Side-chain changes in a minibinder directed at a cyanobacterial transposase domain

The target was a transposase IS4-like domain-containing protein from Cyanophyceae.

Target sequence: MLRDWRDTSLYLSLDTSGLWDLYCIIRVSVVYRGRAVPVGWRVIRHNSYSVKLGVYRDLLKRVAGLLPSGVKVVLLADRGFLDVDLMRYVRAELPWQYRIRVKGNFWFWQPEYGWRQIKQCHLGAGEALLLHQVRLNKTQSLDKVHLWFL

Starting minibinder: GLDFLKDAFEDAFDKANDDDVVDGPPFFFDRRNGTLEFRPLFVFKDDDDPDETYTLAFYFYFDARTGRFLDARAAEVRVRR

Here is the predicted structure of the unmutated complex.
């Protein structure tokens, strides 16, 4: 079925599902009118928090090949475990906007304030927060990160 | 979940997989009752009869809103050519 969404941003979600604590199903879905319509998937053997770039890169490339040319794409990711290298790949090579969906209890660090939670920023549901030079945990730094939430 | 279904999927995954990854056409279906169905298929040749193939089909069901695993089943179909 042909869909005419070339004049608007296309929203994709990147999600995972666990299977018997042995496998991780990675899926990409088109987000449309409150529903997530799956368009690509990949199964890996381990339920790992660490993201291997090759796994996501291959899946995202295949999904990109299914999309109409010239469409603006926003990739939404719900998990704070995404790799810095994946984020850089998405923004530089596809290219797509990459937004991390966060909840109010999410911790982040800024030079001016130190560690804070999203709820301390007094944001309403669906608002976006663009931050520069943000750290998301003590062991992983994401310089010049764009944090968005919907 | 049934332990033999897990073992059957693991055997099929290992037999089909070169790098711990299985992918293919999008066999994810929105069932419109708040359930997503994921349907991986594995096709093998019978070792003893080269004209016979068999397909192991797995059906995994997830909550569409949360992504939580709900249920699974499997089926085998044999075809002679």
């Amino acid at each position: 079925m042909l869909r005419d969404w070339r004049d608007t941003s296309l929203y994709l979600s990147l999600d995972t599902s666990g299977l018997w604590d042995l496998y991780c199903i990675i899926r990409v879905s088109v987000v449309y009118r409150g529903r997530a319509v799956p368009v690509g998937w990949r199964v890996i053997r381990h339920n790992s928090y660490s993201v291997k770039l090759g796994v996501y890169r291959d899946l995202l490339k295949r999904v990109a090949g299914l999309l109409p040319s010239g469409v603006k794409v926003v990739l939404l990711a719900d998990r704070g475990f995404l790799d810095v290298d994946l984020m850089r790949y998405v923004r530089a090579e596809l290219p797509w906007q990459y937004r991390i969906r966060v909840k109010g209890n999410f911790w982040f660090w800024q030079p001016e304030y130190g560690w804070r939670q999203i709820k301390q920023c007094h944001l309403g549901a669906g608002e976006a927060l663009l931050l520069h030079q943000v750290r998301l945990n003590k062991t992983q730094s994401l310089d010049k990160v764009h944090l968005w939430f919907l | 979940g049934l332990d033999f279904l897990k073992d059957a999927f693991e055997d099929a995954f290992d037999k089909a997989n070169d790098d711990d990854v299985v992918d293919g056409p999008p066999f994810f279906f929105d069932r419109r009752n708040g359930t997503l169905e994921f349907r991986p298929l594995f096709v093998f040749k019978d070792d003893d009869d080269p004209d016979e193939t068999y397909t192991l089909a797995f059906y995994f069901y997830f909550d569409a809103r949360t992504g939580r695993f709900l249920d699974a089943r499997a089926a085998e179909v044999r075809v002679r050519r």

All structures and binding effects described here were computed, and none was measured.

1. Changing Phe62 to His in the binder's fourth strand left its predicted hold on the target looser than that of the reference (the best design so far, here the starting one). Phe62 had rested against target Ser17 and Ile25, a site that may suit a nonpolar ring better than a polar one. The variant could not be placed reliably and was set aside.

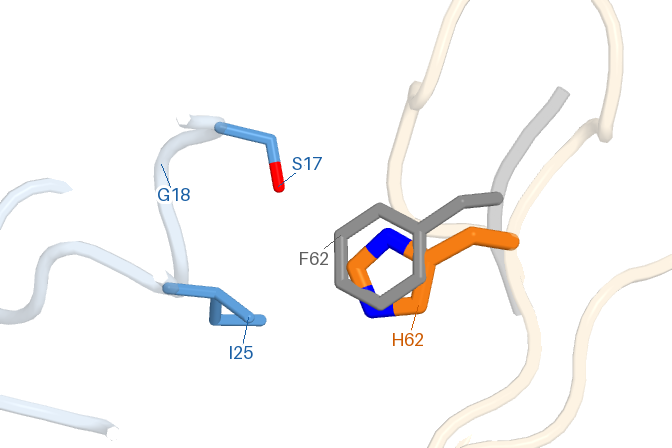
Phe62 to His beside target Ser17, Gly18 and Ile25, with the old side chain gray, the new one orange and target residues blue. The close-ups each come from a single predicted structure, whose polar contacts are dashed; the text goes by what most predictions agree on, which may be fewer bonds.

2. With Phe38 changed to Tyr in the second strand, the predicted interface was worse than that of the reference. Phe38 had lain against target Ile25, Trp41 and Val43. No dependable binding geometry emerged, but a hydroxyl would plausibly be costly to bury among these hydrophobic residues.

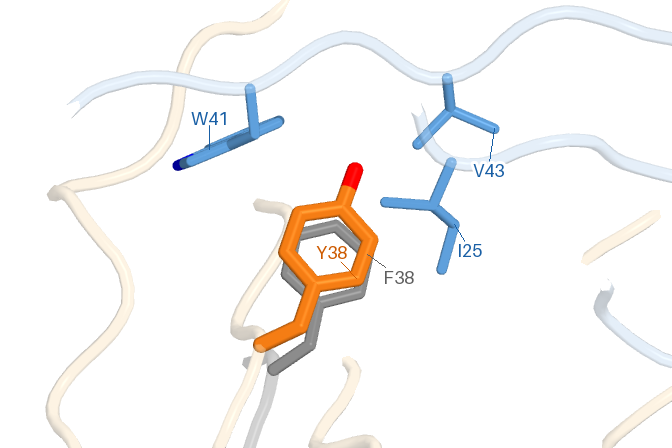
Phe38 to Tyr, with target Ile25, Trp41 and Val43.

3. When Glu10 to Trp and Asn17 to Gln were introduced, the modelled complex was weaker. Glu10, in the first helix, had only grazed target Tyr23 and Arg45, and loop residue Asn17 had no stable contact. The variant's position was uncertain, and these sparse contacts did not explain the loss.

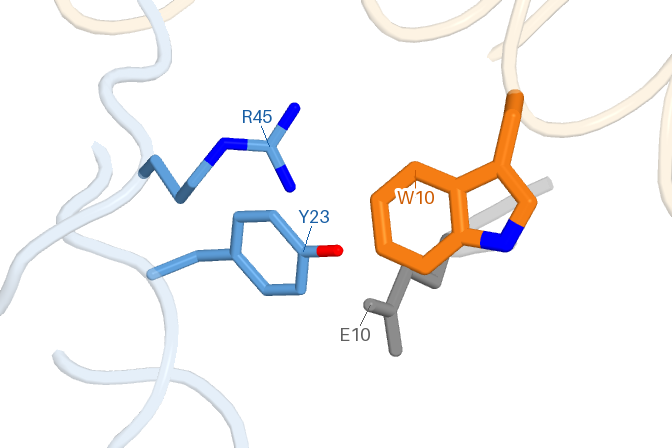
Glu10 to Trp, overlaid on the reference pose, with target Tyr23 and Arg45.

4. Given Arg32 to Tyr in a loop, the variant was expected roughly to equal the reference in binding. Tyr32 lay against target Arg35, whereas Arg32 had made no lasting contact. The added contact brought no evident benefit, and the change was not kept.

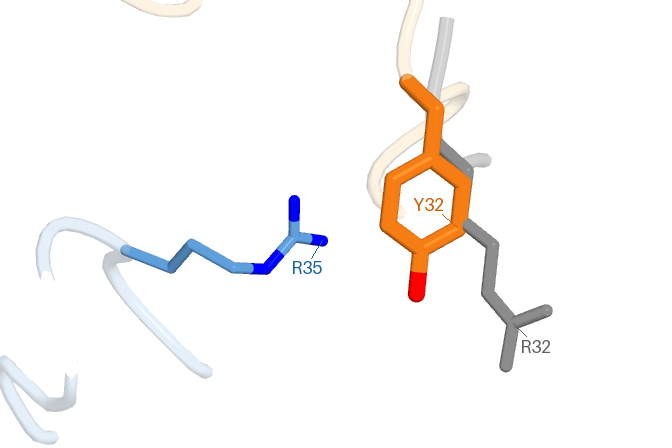
Arg32 to Tyr, with target Arg35.

5. With Leu36 to Val and Ala72 to Val, the target was predicted to be held more weakly. Leu36, in the second strand, had touched target Pro38, while Ala72, in the fifth, had no consistent partner. The shorter Val36 may have failed to reach the proline, although the variant's placement was unreliable and neither change was isolated.

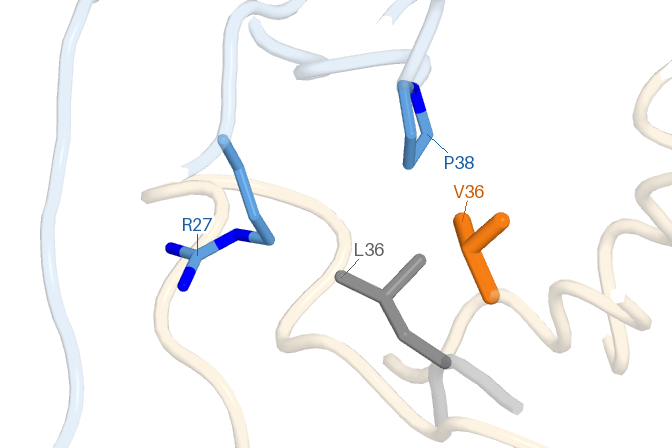
Leu36 to Val, with target Arg27 and Pro38.

6. Leu5 to Phe and Phe9 to Leu, both in the first helix, loosened the predicted hold. Both original residues had met target Trp20, and Phe9 also met Tyr23. Leucine may have matched these rings less well, or Phe5 may have crowded them; the model was too uncertain to decide.

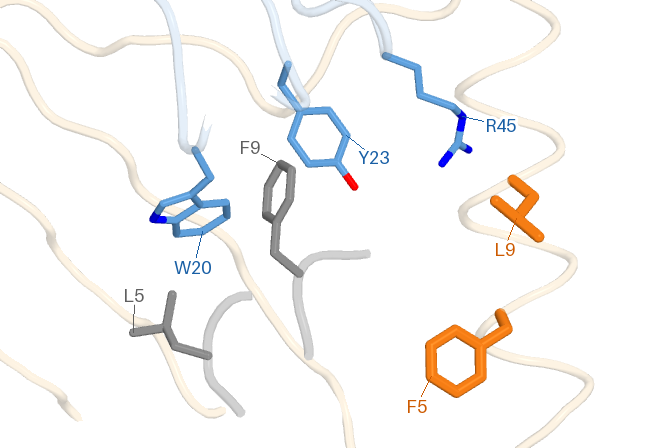
Phe9 to Leu and Leu5 to Phe, overlaid on the reference pose, with target Trp20, Tyr23 and Arg45.

7. For Pro26 to Lys with Leu36 to Gln, the computed interface was worse. Loop residue Pro26 had brushed target Val39 and Trp41, and Leu36 had rested on target Pro38. No trustworthy arrangement was found. A more flexible loop or a polar amide facing the target's proline could each have been responsible.

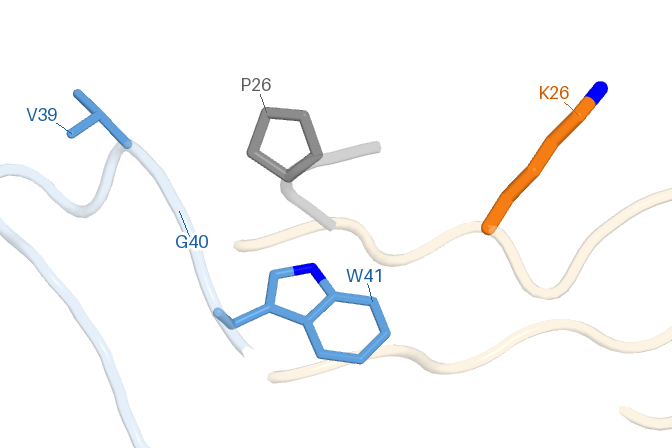
Pro26 to Lys, overlaid on the reference pose, with target Val39, Gly40 and Trp41.

8. When Asp14 to Gly and Pro25 to Tyr were introduced, the predicted complex was weaker. Asp14 had formed a salt bridge from the first helix to target Arg45, and the backbone of loop residue Pro25 had hydrogen-bonded to target Trp41. The new geometry was unresolved, but glycine cannot form that bridge, and tyrosine may have reshaped the loop.

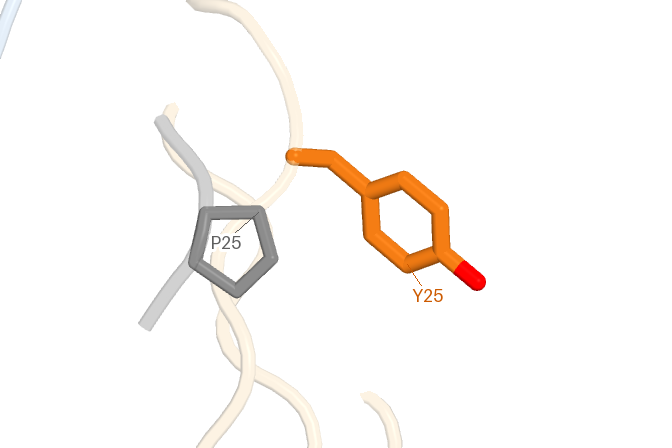
Pro25 to Tyr, overlaid on the reference pose, with no target residue near enough to be drawn.

9. Given Phe9 to Thr and Phe27 to Tyr, the variant was expected to fall short of the reference, and it could not be positioned with confidence. Loop residue Phe27 had only skimmed target Trp41, whereas Phe9 had engaged target Trp20 and Tyr23. Small, polar threonine seemed the likelier cause, though it was not tested alone.

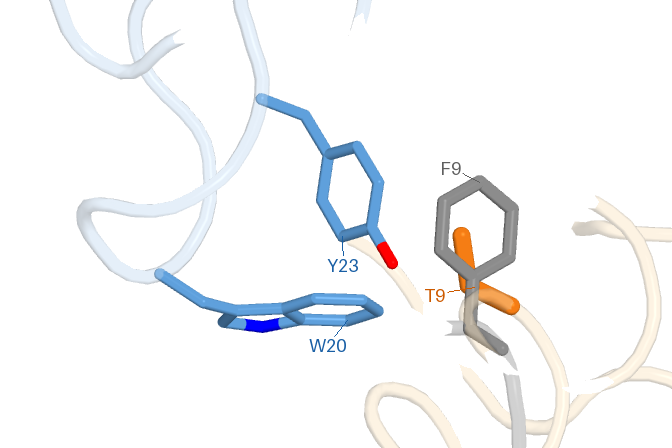
Phe9 to Thr, with target Trp20 and Tyr23.

10. With Leu5 to Phe and Phe9 to Tyr, the target was predicted to be held more weakly, again without a reliable geometry. Keeping a ring at position 9, opposite target Trp20 and Tyr23, was thus not enough in this pairing. Either the hydroxyl or the Phe5 shared with variant 6 may have fitted poorly.

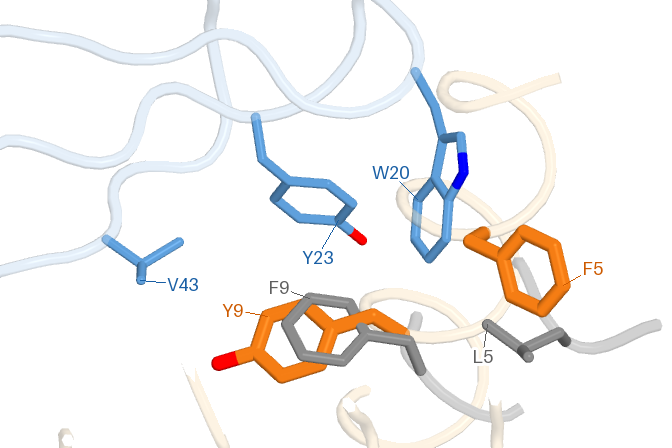
Phe9 to Tyr and Leu5 to Phe, overlaid on the reference pose, with target Trp20, Tyr23 and Val43.

11. Phe27 to Pro and Phe60 to Leu tightened the predicted hold. Where Phe27 had skimmed target Trp41, Pro27 settled against both Trp41 and Pro38, perhaps because its compact ring fitted there and stiffened the loop. In the fourth strand, Leu60 kept the contact with target Leu19 but gave up Trp20, which binder Ala72 now reached. Binder Leu5 also lost Trp20, and Phe13 and Phe38 lost target Val43. Credit could not be divided between the changes, and both were carried into the new reference.

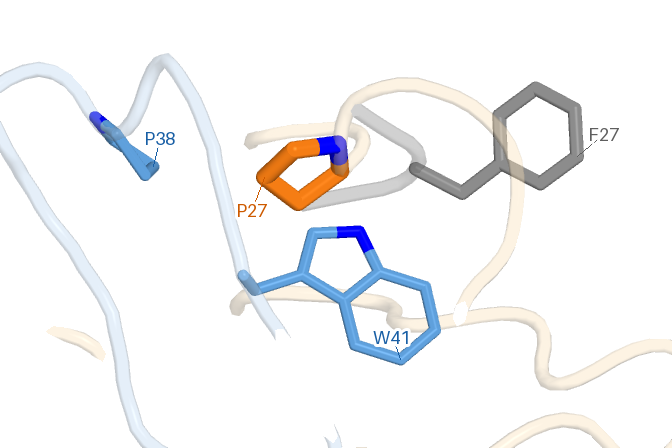
Phe27 to Pro, with target Pro38 and Trp41.

12. For Pro27 to Glu with Leu60 to Phe, the predicted interface was worse than that of the new reference, and the variant's placement was doubtful. Glutamate would suit the nonpolar surface of target Pro38 and Trp41 poorly. However, the return to phenylalanine beside target Leu19 may also have mattered.

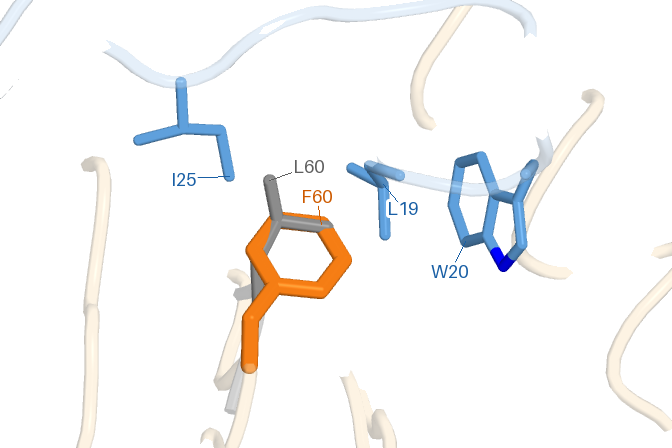
Leu60 to Phe, with target Leu19, Trp20 and Ile25.

13. When the loop changes Asp20 to Asn and Pro40 to Met were introduced, the modelled complex was weaker. Asp20 had held target Arg45 through a salt bridge and a hydrogen bond between backbones; neutral Asn20 kept neither. Met40 reached target Ile25 and Val43 as well as Trp41, which Pro40 had touched. Other contacts shifted, with binder Ala72 leaving target Trp20. The loss at Arg45 may have outweighed the added hydrophobic contact.

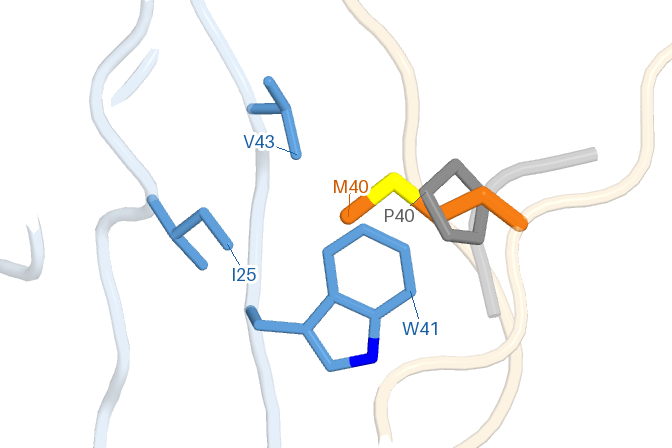
Pro40 to Met, with target Ile25, Trp41 and Val43.

14. Given Leu36 to Trp, the variant was expected to surpass the reference by a wide margin. Leucine had touched only target Pro38, whereas the indole covered Val37 as well. Binder Phe38 gained contacts with target Arg27 and Pro38, and binder Gly67 formed a backbone hydrogen bond to Arg27. A broad hydrophobic side chain apparently seated this region better, consistent with the losses in the variants carrying Val36 or Gln36. This design became the reference.

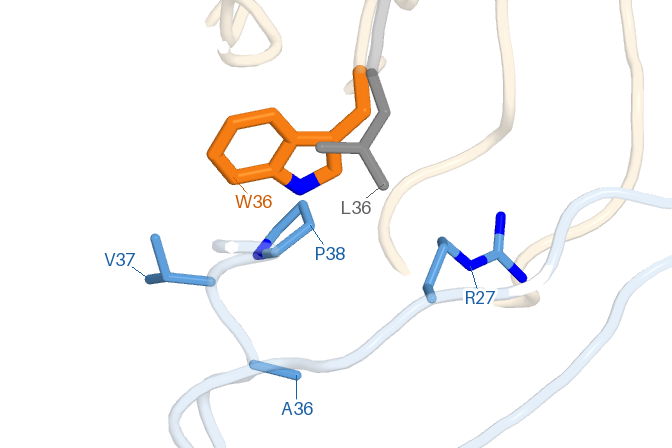
Leu36 to Trp, with target Arg27, Ala36, Val37 and Pro38.

15. With Asp20 to Gly and Ala72 to Gly, the target was predicted to be held far more weakly. Gly20 lost the salt bridge and backbone hydrogen bond to target Arg45, and only grazed residues 43 to 45. Gly72 no longer reached target Trp20, and the bond from binder Gly67 to target Arg27 disappeared. Two separate parts of the interface thus seemed to have loosened.

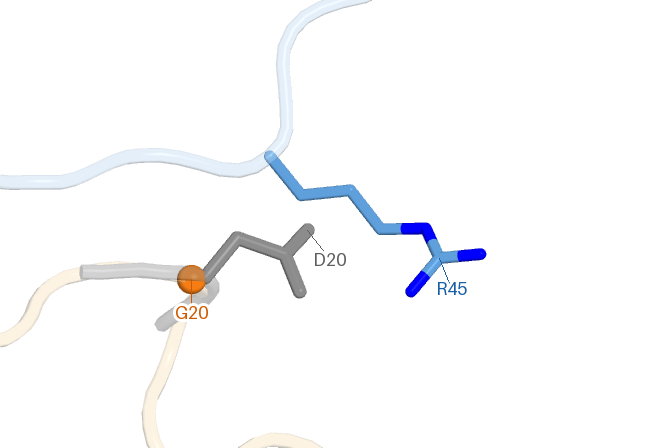
Asp20 to Gly, with target Arg45.

16. Phe13 to Trp in the first helix and Gly24 to Ile in a loop left the predicted hold much looser. Trp13 met the same target residues as Phe13 (Tyr23, Val43, Ile44 and Arg45), and Ile24 made fuller contact with target Trp41. Yet binder Asp20 lost its salt bridge, Phe9 lost target Leu19, and Val21 lost target Arg42. The added bulk at either position may have displaced its neighbours.

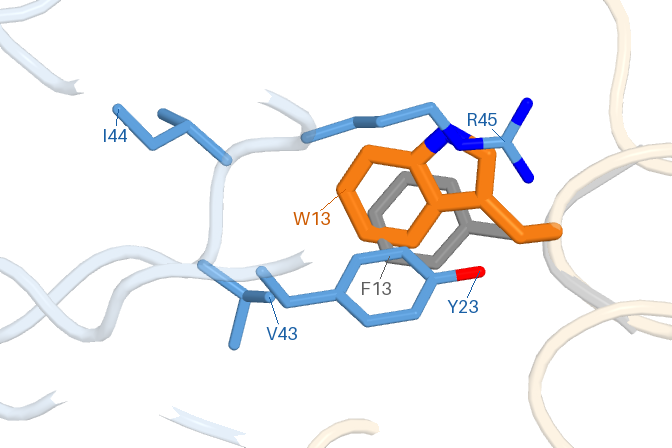
Phe13 to Trp, with target Tyr23, Val43, Ile44 and Arg45.

17. For Asp20 to Ser with Phe69 to Val, the computed interface was far worse. Like asparagine and glycine, serine preserved neither bond to target Arg45, suggesting that the charge helped hold the backbone in place. Loop residue Val69 kept target Leu19 but, unlike the longer Phe69, missed Trp20. A new contact between binder Asp23 and target Trp41 did not compensate.

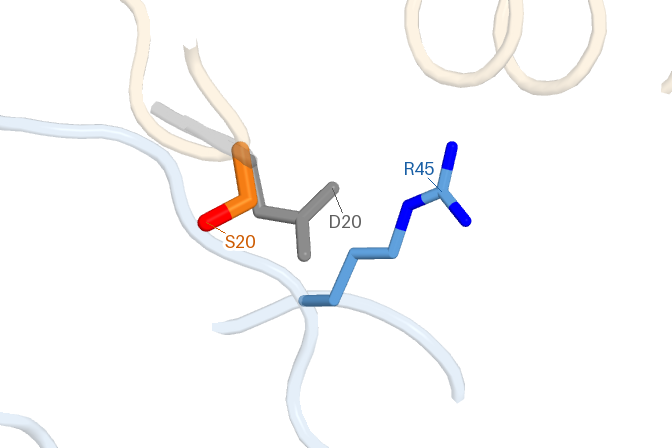
Asp20 to Ser, with target Arg45.

18. When Ala72 to Gly was introduced alone, the predicted complex was weaker. Removing the methyl group ended the contact with target Trp20 and may have made the strand more flexible. Binder Gly67 also lost its bond to target Arg27, and Asp20 lay less closely against target Arg45. The loss was smaller than in variant 15, implying that Asp20 to Gly had carried its own cost.

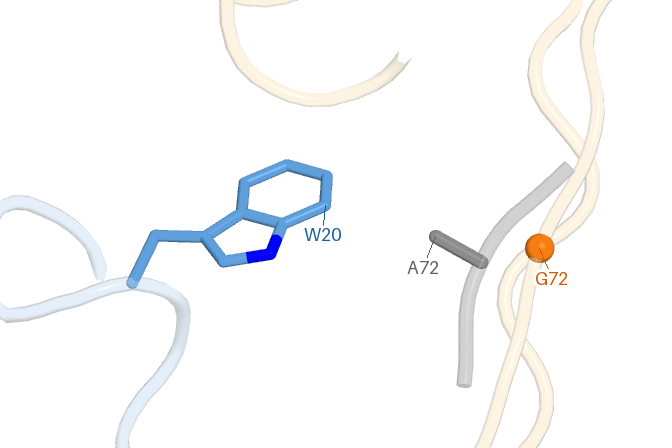
Ala72 to Gly, with target Trp20.

19. Given Phe13 to Tyr and Phe62 to Tyr, the variant was expected to fall far short of the reference. Tyr13 hydrogen-bonded to the target backbone at Val43 and Arg45 but lost nonpolar contact with Val43 and Ile44. Tyr62 left target Ser17 and Ile25 and bonded to Arg27. Despite a few gains elsewhere, binder Asp20 lost its salt bridge and Phe9 lost target Leu19. The new hydrogen bonds apparently did not repay these losses, in keeping with the earlier cost of a polar ring at position 62.

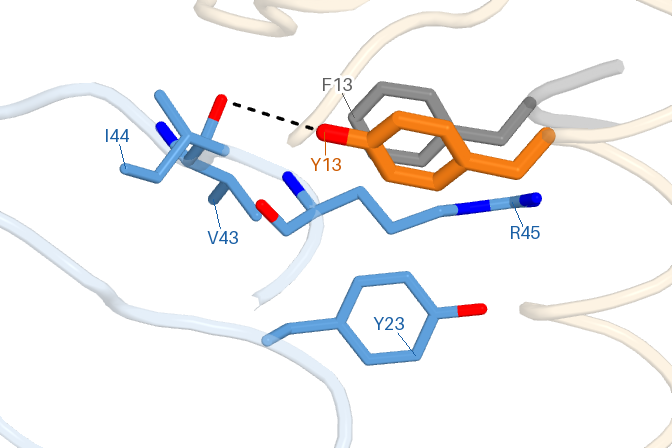
Phe13 to Tyr, with target Tyr23, Val43, Ile44 and Arg45.

The best design was variant 14, carrying Phe27 to Pro, Leu36 to Trp and Phe60 to Leu. Its interface was modelled with confidence, and it was predicted to bind far better than the starting design.

Final minibinder: GLDFLKDAFEDAFDKANDDDVVDGPPPFFDRRNGTWEFRPLFVFKDDDDPDETYTLAFYLYFDARTGRFLDARAAEVRVRR

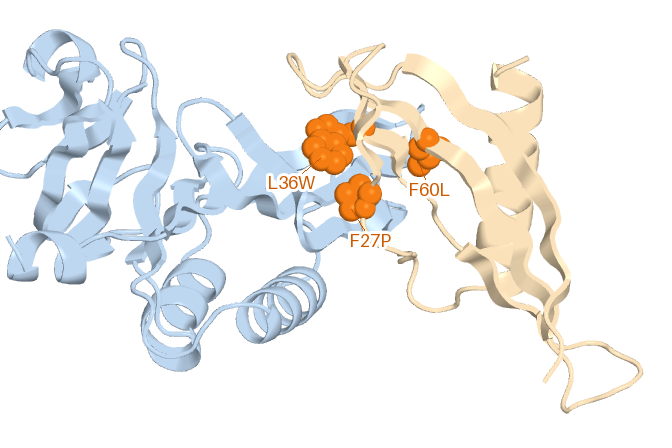
The final complex, with the target pale blue, the binder pale orange and the side chains that differ from the start as orange spheres.

Overall, the predictions favored close nonpolar cover of the target's hydrophobic surface. The clearest gain came from binder Trp36 over target Val37 and Pro38, and a single variant each supported Phe38 and Phe62 around target Ile25 and Ala72 against target Trp20. Evidence from paired changes favored Pro27 beside target Pro38 and Trp41, Leu60 in combination with it, Phe9 and Phe69 at target Leu19 and Trp20, and Phe13 between target Tyr23 and Arg45.

The favored design also met the target's arginines with acidic side chains: binder Asp14 and Asp20 at Arg45, and Asp23 at Arg42 and Arg62. Binder residues 20, 22, 25 and 67 added backbone hydrogen bonds. The predictions argued against polar rings at binder positions 38 and 62 and glycine at 72 and, less directly, against a neutral residue at 20, a small or polar one at 36, and replacement of Phe9 or Phe13. New contacts were not expected to help when they came at the expense of existing packing or the salt bridge between binder Asp20 and target Arg45.